# Designing a nanobody against a gamma-glutamylcyclotransferase AIG2-like domain

The target is a gamma-glutamylcyclotransferase AIG2-like domain-containing protein from Actinomycetota.

Target sequence: MEKPPVFVYGTLKQGEKLFHHISHTVKEILPAYIEGTLYDTPFGYPLLVCGNAEDSPRITGTLLIPLDDLYDEMVRIIDVIEGEAGFSKELKEVTLESGSRLGAIVHCYHEPPPYAQPFYGTEWP

Starting nanobody, numbered sequentially along the chain: EVQLVESGGGVVQPGGSLRLSCVASRITSGRPLNAWYRQTPGNQRDWLATIFEYGGTAYADSVKGRFTVSRDNAKNTVYLQMNSLRPEDTALYYCRDSTDSYWGQGTLVTVSS

Structure prediction before any mutation:
């Protein structure tokens, strides 16, 4: 059974403030893109509203591919962090630099919350 | 040098409880001990539980509801309370800071009738 990787686009990216919670679980990091709309928040993290392929912008992020024996650790830690911030866990297709598409776990909203602020770009920060 | 010492293991019947402790001689990463793992012979180590610096916790599905991780920052000690133990919980148990690669010798838990 294949275990989908995690697409991250904010504070869990390598080099960002929360990466250290999961850095030991990472086997490989790949550039990737997802369709959606990126918002800023007053809390120091971005917010993705997951989109459909029709008319949604392409947002830049990365895939975190876990070490096989630490998959549950990575995914569960991310689930706790993202859940505390109100994100929904979804399985969405992402696009690699090669053009290949694959399923990945992403934490996003279905609609922007009232505190969401415009973000003028496709890659946070 | 960091020295990790796990303790509290032993032999217990199914349905029983044990409390494991882990202490480090000093903090090397700037974050306290925060995670538990276990391993049976011939198998990879399995992650069990993590406690974050802000107090939140995460658990593997196999132990959620039965095991509770906690920490005493003053003593630089992390604990694992294990309830409703099953024979499949028999393993060598390890703690660590989840961001480090260091392992102690572990503490053995045997669950058998």
């Amino acid at each position: 059974m294949e275990k989908p990787p995690v697409f991250v686009y904010g504070t869990l990216k390598q080099g960002e403030k929360l990466f250290h919670h999961i850095s030991h679980t990472v086997k490989e990091i790949l550039p990737a893109y997802i369709e959606g709309t990126l918002y800023d928040t007053p809390f120091g993290y971005p917010l993705l509203v997951c989109g459909n392929a029709e008319d949604s912008p392409r947002i830049t992020g990365t895939l975190l591919i876990p070490l096989d024996d630490l998959y549950d650790e990575m995914v569960r830690i991310i689930d706790v962090i993202e859940g505390e911030a109100g994100f929904s866990k979804e399985l969405k297709e992402v696009t690699l630099e090669s053009g290949s598409r694959l399923g990945a776990i992403v934490h996003c909203y279905h609609e922007p919350p009232p505190y969401a602020q415009p973000f003028y770009g496709t890659e946070w920060p | 040098e960091v020295q990790l010492v796990e303790s509290g293991g032993g032999v217990v019947q199914p349905g029983g409880s044990l409390r494991l402790s882990c202490v480090a001689s000093r903090i090397t990463s700037g974050r306290p001990l925060n995670a538990w793992y276990r391993q049976t012979p011939g198998n990879q180590r399995d992650w069990l539980a993590t406690i974050f610096e802000y107090g939140g916790t995460a658990y593997a599905d196999s132990v959620k509801g039965r095991f509770t991780v906690s920490r005493d920052n003053a003593k630089n000690t992390v604990y694992l309370q294990m309830n409703s133990l099953r024979p499949e919980d028999t393993a060598l148990y390890y703690c660590r800071d989840s961001t480090d690669s260091y392992w102690g010798q572990g503490t053995l838990v045997t669950v058998s009738s």

Every structure and outcome here comes from computational prediction, not laboratory measurement.

## Step 1: Phe52Tyr

Problem: Is Phe52Tyr, in CDR2, predicted to make the nanobody a better binder?

Solution: No, a far worse one. Phe52 rests against the target's His21, Ile77 and Val80, whereas the tyrosine variant cannot be placed reliably. The added hydroxyl probably suits this largely nonpolar patch poorly. The starting design remains the parent sequence.

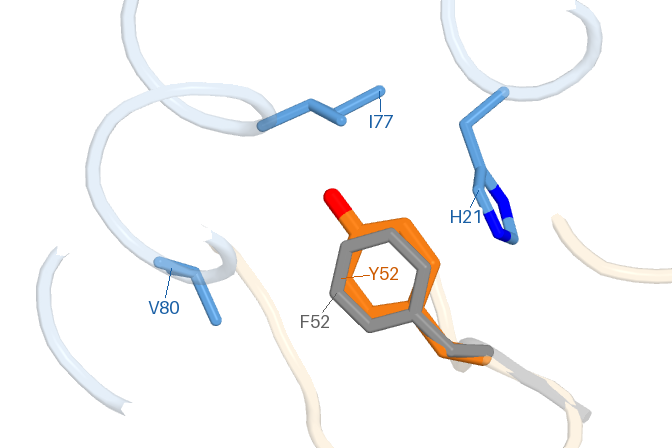
Phe52Tyr overlaid on the parent's pose near target His21, Ile77 and Val80, with the old side chain gray, the new one orange and target residues blue. Here and below, any dashes link polar atoms that lie close in one sampled model; the discussion ignores those that don't recur across predictions.

## Step 2: Ser98Asn

Problem: How should the CDR3 variant Ser98Asn rank against the parent sequence in predicted binding?

Solution: About level. Ser98 makes a backbone hydrogen bond with the target's His24, while asparagine only grazes His21 and His24. That bond appears dispensable, but the substitution brings no gain and is dropped.

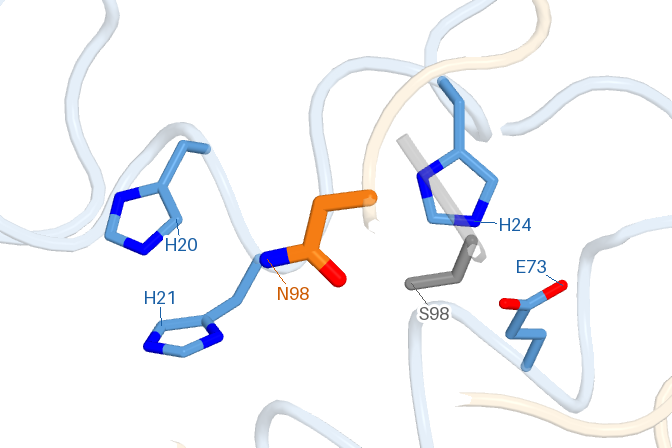
Ser98Asn with target His20, His21, His24 and Glu73.

## Step 3: Phe52Asn

Problem: Is it true that Phe52Asn would leave predicted binding unaffected?

Solution: No, it would drop sharply. The ring lying against the target's His21, Ile77 and Val80 becomes a small amide, and no dependable complex emerges. As with tyrosine, polarity seems unwelcome here. Phe52 stays.

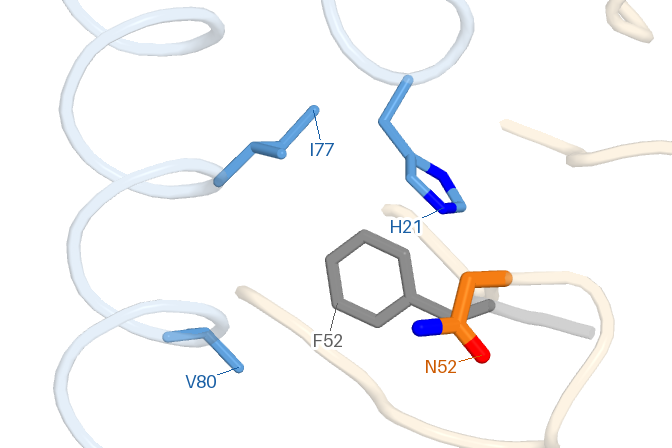
Phe52Asn overlaid on the parent's pose near target His21, Ile77 and Val80.

## Step 4: Tyr54Val

Problem: Does Tyr54Val, in CDR2, make a better binder in the model?

Solution: No, a much worse one. Tyr54 lies against the target's Glu84 and hydrogen-bonds to it; with valine, the binding mode becomes uncertain. Valine lacks both the broad ring and the hydroxyl, and either loss could matter. Tyr54 is retained.

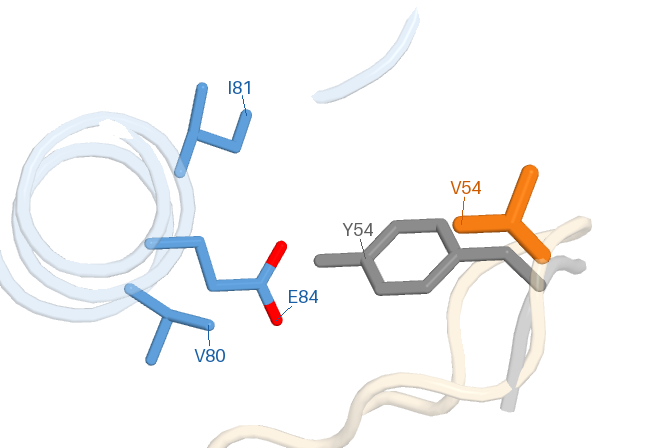
Tyr54Val with target Val80, Ile81 and Glu84.

## Step 5: Arg96Thr

Problem: Where should the CDR3 variant Arg96Thr rank in predicted binding?

Solution: Far below the parent sequence, so it is discarded. Arg96 merely brushes the target's His24, yet threonine leaves the complex without a reliable arrangement. So light a contact does not explain the loss; arginine may help shape the loop.

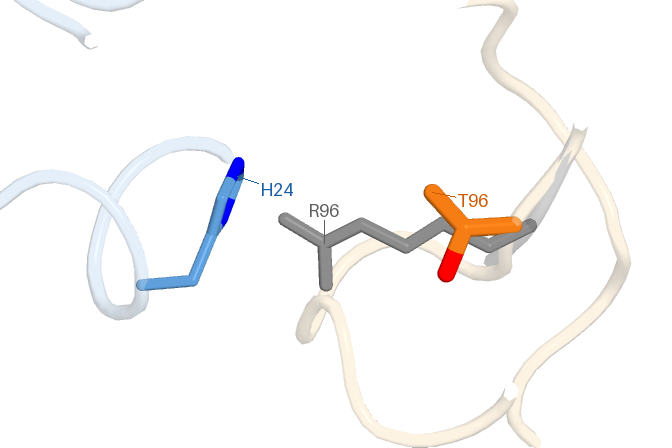
Arg96Thr overlaid on the parent's pose near target His24.

## Step 6: Phe52Leu

Problem: Would Phe52Leu leave predicted binding unaffected?

Solution: No, it would rise greatly, and this variant becomes the parent sequence. Leucine keeps phenylalanine's contact with the target's His21 but gives up Ile77 and Val80, while the binder's Glu53 now also settles against His21. Unlike tyrosine and asparagine, leucine is wholly nonpolar, and being smaller than phenylalanine it may let CDR2 seat more closely.

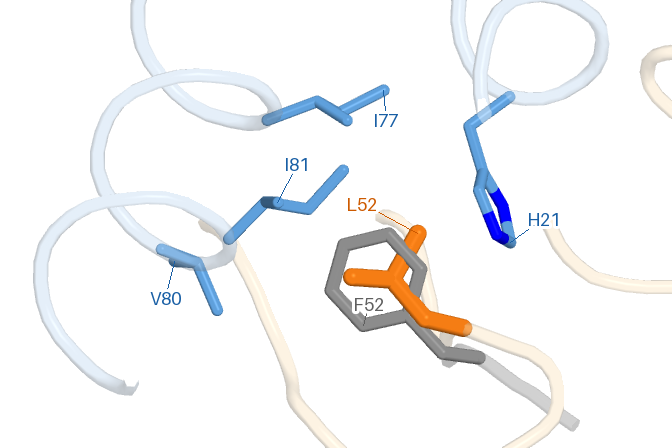
Phe52Leu with target His21, Ile77, Val80 and Ile81.

## Step 7: Gly56Trp

Problem: Is Gly56Trp, in CDR2, expected to make a better binder?

Solution: No, a worse one. Glycine only skims the target's Val80 and Glu84. Tryptophan presses against both and against Ile81, and the binder's Leu52 reaches Ile77, but its Tyr54 loses both hydrogen bonding and packing with Glu84. The bulky ring may crowd the loop, or the loop may need glycine's flexibility. Gly56 stays.

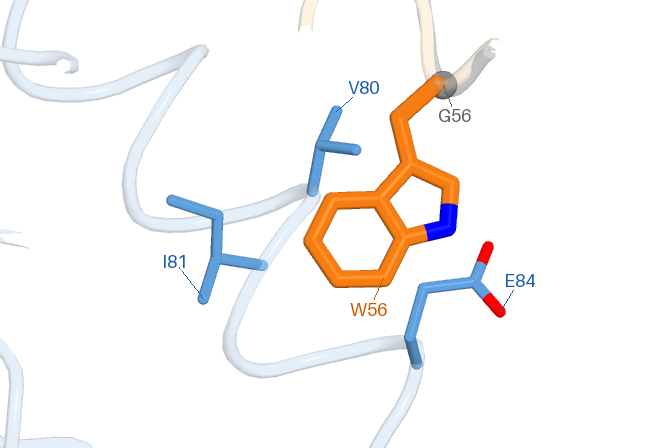
Gly56Trp with target Val80, Ile81 and Glu84.

## Step 8: Arg31Tyr

Problem: How should the CDR1 variant Arg31Tyr rank in predicted binding?

Solution: Roughly level with the parent sequence, which is kept. Arg31 lies against the target's His20 and hydrogen-bonds to it, whereas tyrosine makes no lasting contact. The binder's Tyr54 also lets go of target Glu84. The contacts do not explain why these losses cost so little, but they caution against blaming step 7 on Glu84 alone.

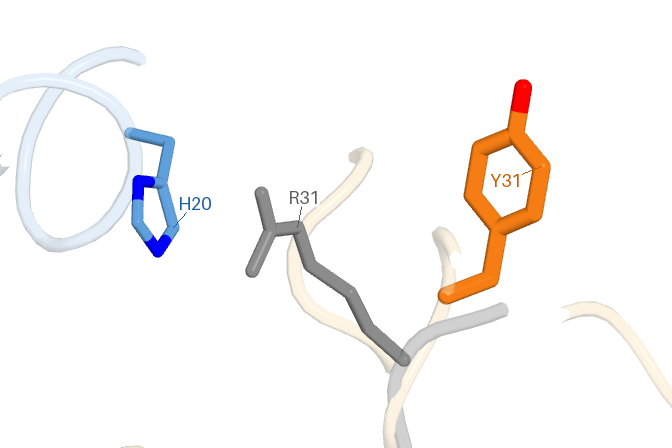
Arg31Tyr with target His20.

## Step 9: Leu33Val

Problem: Is it true that Leu33Val, in CDR1, would leave predicted binding unaffected?

Solution: No, it would rise, and the substitution joins the parent sequence. Leu33 has no consistent target contact, but the shorter valine nestles against the target's His21. The binder's Thr50 gains a hydrogen bond to target Glu73 and its Leu52 meets Ile77, although Ser98 loses its backbone bond to His24. Trimming this side chain plausibly lets the surfaces fit more snugly.

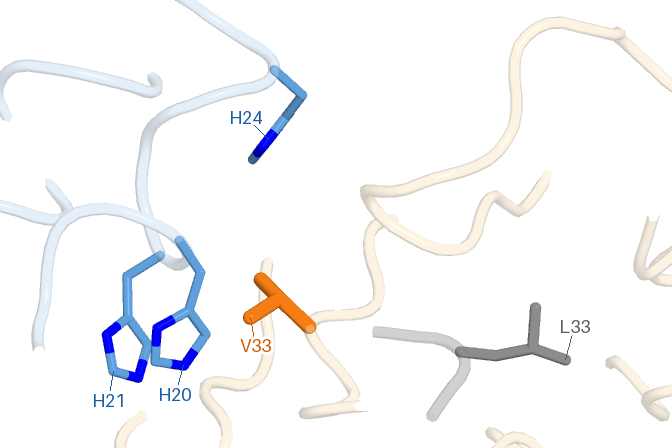
Leu33Val with target His20, His21 and His24, the Leu33 binder overlaid on the variant's pose.

## Step 10: Arg31Ser

Problem: Does Arg31Ser make a better binder in the model?

Solution: No, a worse one, so Arg31 stays. Arginine now hydrogen-bonds to the backbone of the target's Lys17 as well as bonding to and lying against His20; serine holds neither. Tyrosine also loses His20, without penalty, so side-chain size or the newer Lys17 bond may make the difference. The two substitutions are tested in different parent sequences, which limits the comparison.

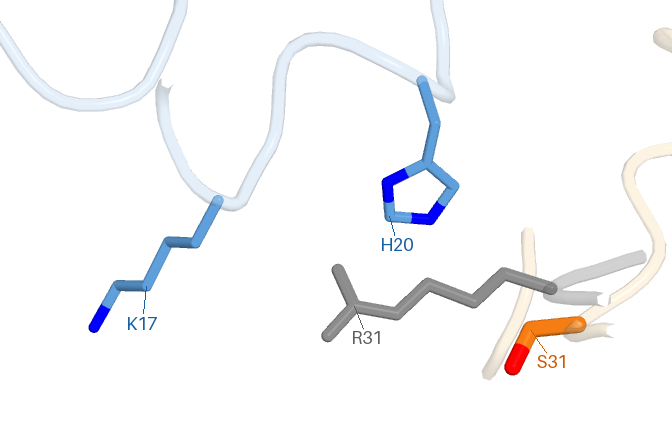
Arg31Ser with target Lys17 and His20.

## Step 11: Glu53Gln

Problem: Where should the CDR2 variant Glu53Gln rank in predicted binding?

Solution: Far below the parent sequence, and it is dropped. Glu53 hydrogen-bonds to the target's His20 and engages His21 through packing and a backbone hydrogen bond. Glutamine, similar in size but uncharged, keeps only the His20 bond. This suggests that the position needs to hold both histidines.

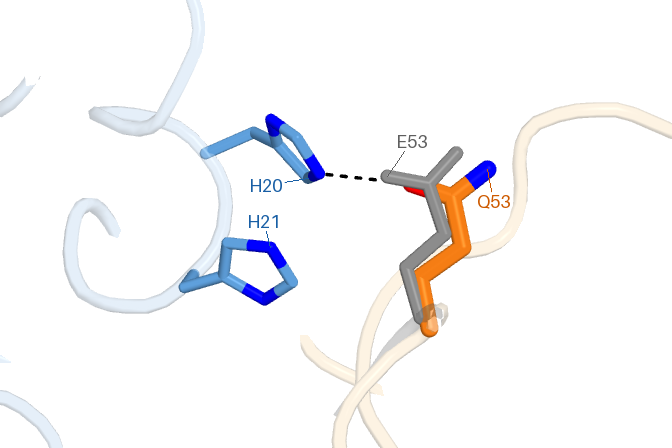
Glu53Gln with target His20 and His21.

## Step 12: Asn34Met and Glu53Ser

Problem: Would Asn34Met in CDR1, together with Glu53Ser, leave predicted binding unaffected?

Solution: No, it would rise, and both enter the parent sequence. Ser53 hydrogen-bonds to the target's His20 and His21, so engaging the pair evidently needs no negative charge. Binder position 34 makes no persistent target contact as asparagine or methionine, and the binder's Tyr37 stops packing against target Glu73. Methionine could act indirectly, and neither substitution can be credited alone.

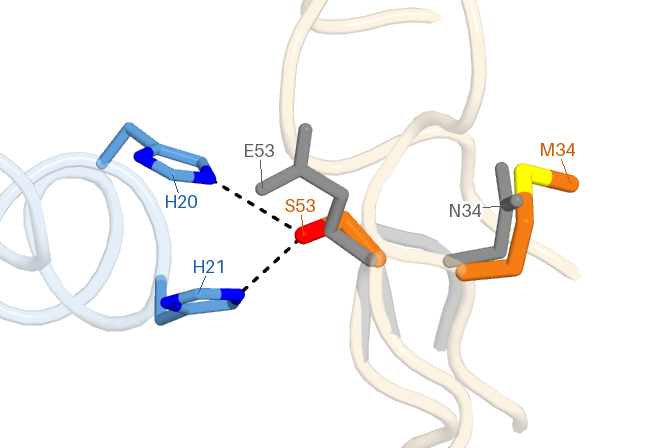
Glu53Ser and Asn34Met with target His20 and His21.

## Step 13: Ser53Leu

Problem: Is Ser53Leu predicted to make a better binder?

Solution: No, a far worse one. Leucine's side chain cannot replace serine's hydrogen bonds to the target's His20 and His21, and the model finds no trustworthy placement. This site seems to need polarity, unlike neighboring binder position 52. Ser53 stays.

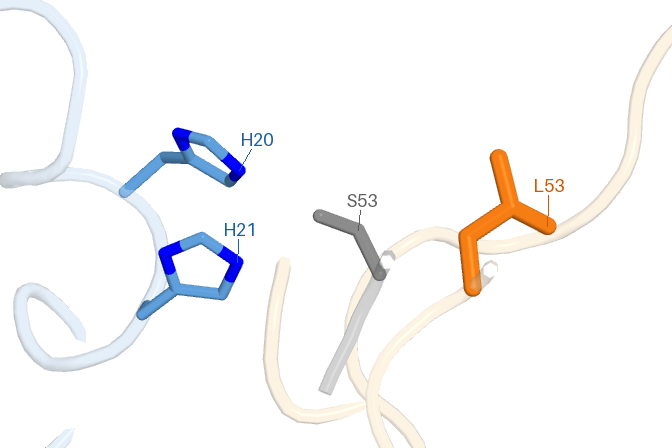
Ser53Leu overlaid on the parent's pose near target His20 and His21.

## Step 14: Thr50Ile and Ser53Asn

Problem: How should a variant with Thr50Ile and Ser53Asn, both in CDR2, rank in predicted binding?

Solution: Far below the parent sequence; neither is kept. Thr50 hydrogen-bonds to the target's Glu73 and touches Ile77, while Ser53 bonds to His20 and His21. The variant has no dependable binding mode. Isoleucine removes a hydroxyl and asparagine changes the hydrogen-bonding geometry, so either or both could be responsible.

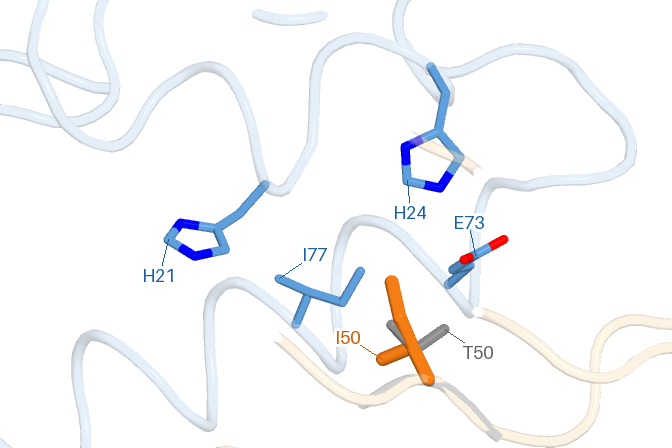
Thr50Ile overlaid on the parent's pose near target His21, His24, Glu73 and Ile77.

## Step 15: Ser98Glu

Problem: Is it true that Ser98Glu would leave predicted binding unaffected?

Solution: No, it would fall steeply, so Ser98 stays. Serine now rests against the target's His24, but the glutamate variant cannot be positioned with confidence. Since neutral asparagine is tolerated in step 2, the likely trouble is extra length or negative charge, perhaps repelled by the target's nearby Glu73.

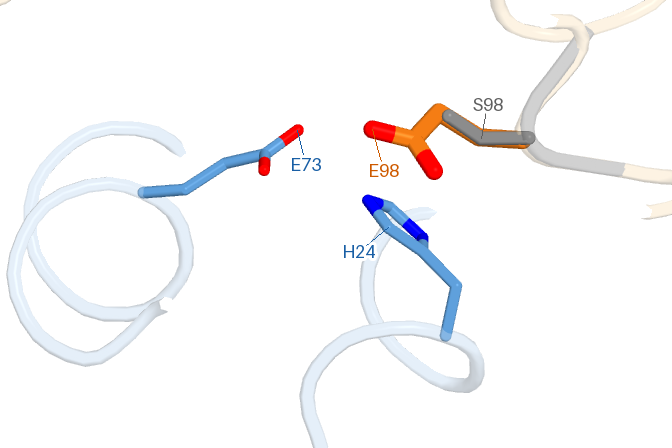
Ser98Glu overlaid on the parent's pose near target His24 and Glu73.

## Step 16: Tyr59Phe

Problem: Does Tyr59Phe, in CDR2, make a better binder in the model?

Solution: No, it is about the same. Either ring makes only glancing contact with the target's Arg76, so the hydroxyl seems to contribute little. The parent sequence is unchanged.

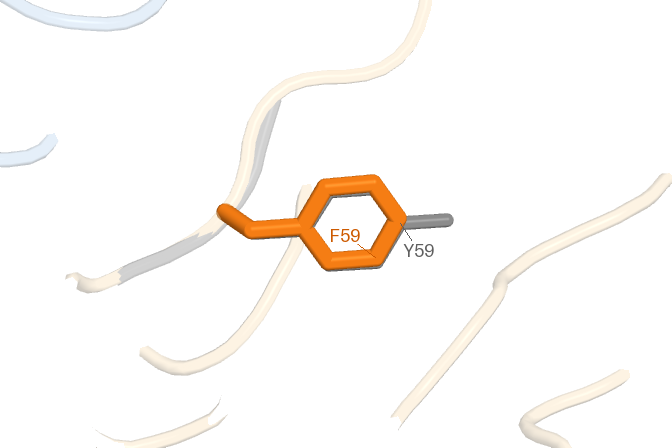
Tyr59Phe, with no target residue close enough to be drawn.

## Step 17: Ser53Arg

Problem: Where should Ser53Arg rank in predicted binding?

Solution: Far below the parent sequence, and it is discarded. Arginine lies against the target's His20 and hydrogen-bonds to it, but loses serine's bond to His21. This echoes glutamine in step 11: holding His20 alone appears insufficient.

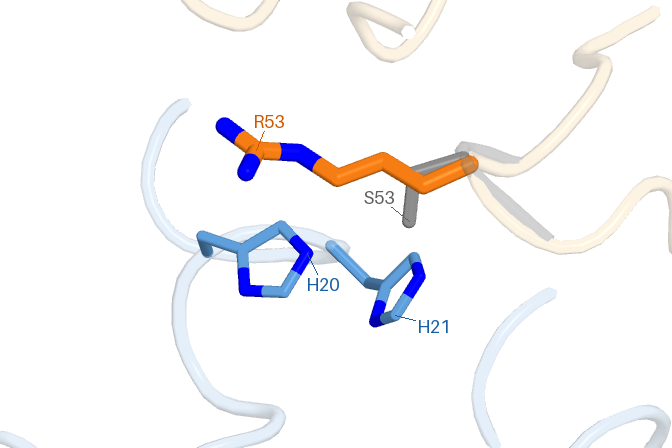
Ser53Arg with target His20 and His21.

## Step 18: Ala58Ser

Problem: Would Ala58Ser, in CDR2, leave predicted binding unaffected?

Solution: No, it would drop sharply, so Ala58 stays. Alanine tucks against the target's Arg76 and Ile77. The serine variant docks differently, with Ser58 touching target Met1 and Leu102 and hydrogen-bonding to the backbone of Gly103. A hydroxyl may be unwelcome at the original nonpolar contact, and the new contacts are no evidence of a useful second site.

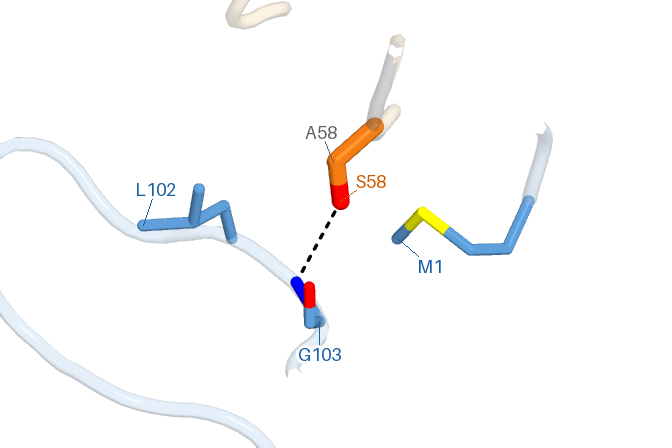
Ala58Ser with target Met1, Leu102 and Gly103, the Ala58 binder overlaid on the variant's pose.

## The final design

The best design carries Leu33Val, Asn34Met, Phe52Leu and Glu53Ser. It has a confidently modelled interface and is predicted to bind far better than the starting nanobody.

Final sequence: EVQLVESGGGVVQPGGSLRLSCVASRITSGRPVMAWYRQTPGNQRDWLATILSYGGTAYADSVKGRFTVSRDNAKNTVYLQMNSLRPEDTALYYCRDSTDSYWGQGTLVTVSS

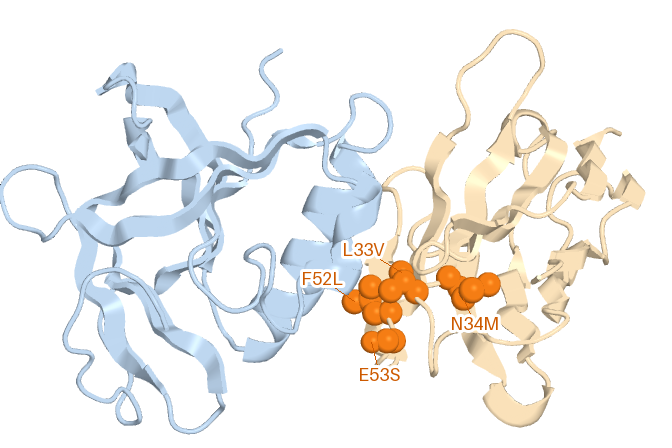
The whole final complex, with the target pale blue, the binder pale orange and side chains that differ from the start as orange spheres.

## What this target wants from a binder

The predictions favor a binder that spans two mainly helical stretches of the target: His20 to His24, and Asp72 to Glu84.

At the histidines, they favor compact side chains. The binder's Val33 and Leu52 supply nonpolar surface against His21, with Leu52 also reaching Ile77 and Ile81. Binder position 53 does best when it engages both His20 and His21, as serine and glutamate do. Arg96 and a small neutral residue at 98 sit against target His24.

Along the other stretch, the binder's Tyr54 covers His21, Ile81 and Glu84 and hydrogen-bonds to Glu84. Thr50 bonds to target Glu73 and touches Ile77, while Ala58 fits against Arg76 and Ile77. The framework contributes too, though no step tests it: Tyr37 touches target Leu70 and bonds to Glu73, Trp47 lies across Asp72, Glu73 and Arg76, and Asp61 forms a salt bridge with Arg76.

In the binder, the predictions disfavor polar groups at 52 or 58, glutamine, leucine or arginine at 53, tryptophan at 56, glutamate at 98, and shrinking Arg31, Tyr54 or Arg96 to a small residue. Overall, they favor close fit and well-placed hydrogen bonds over added bulk.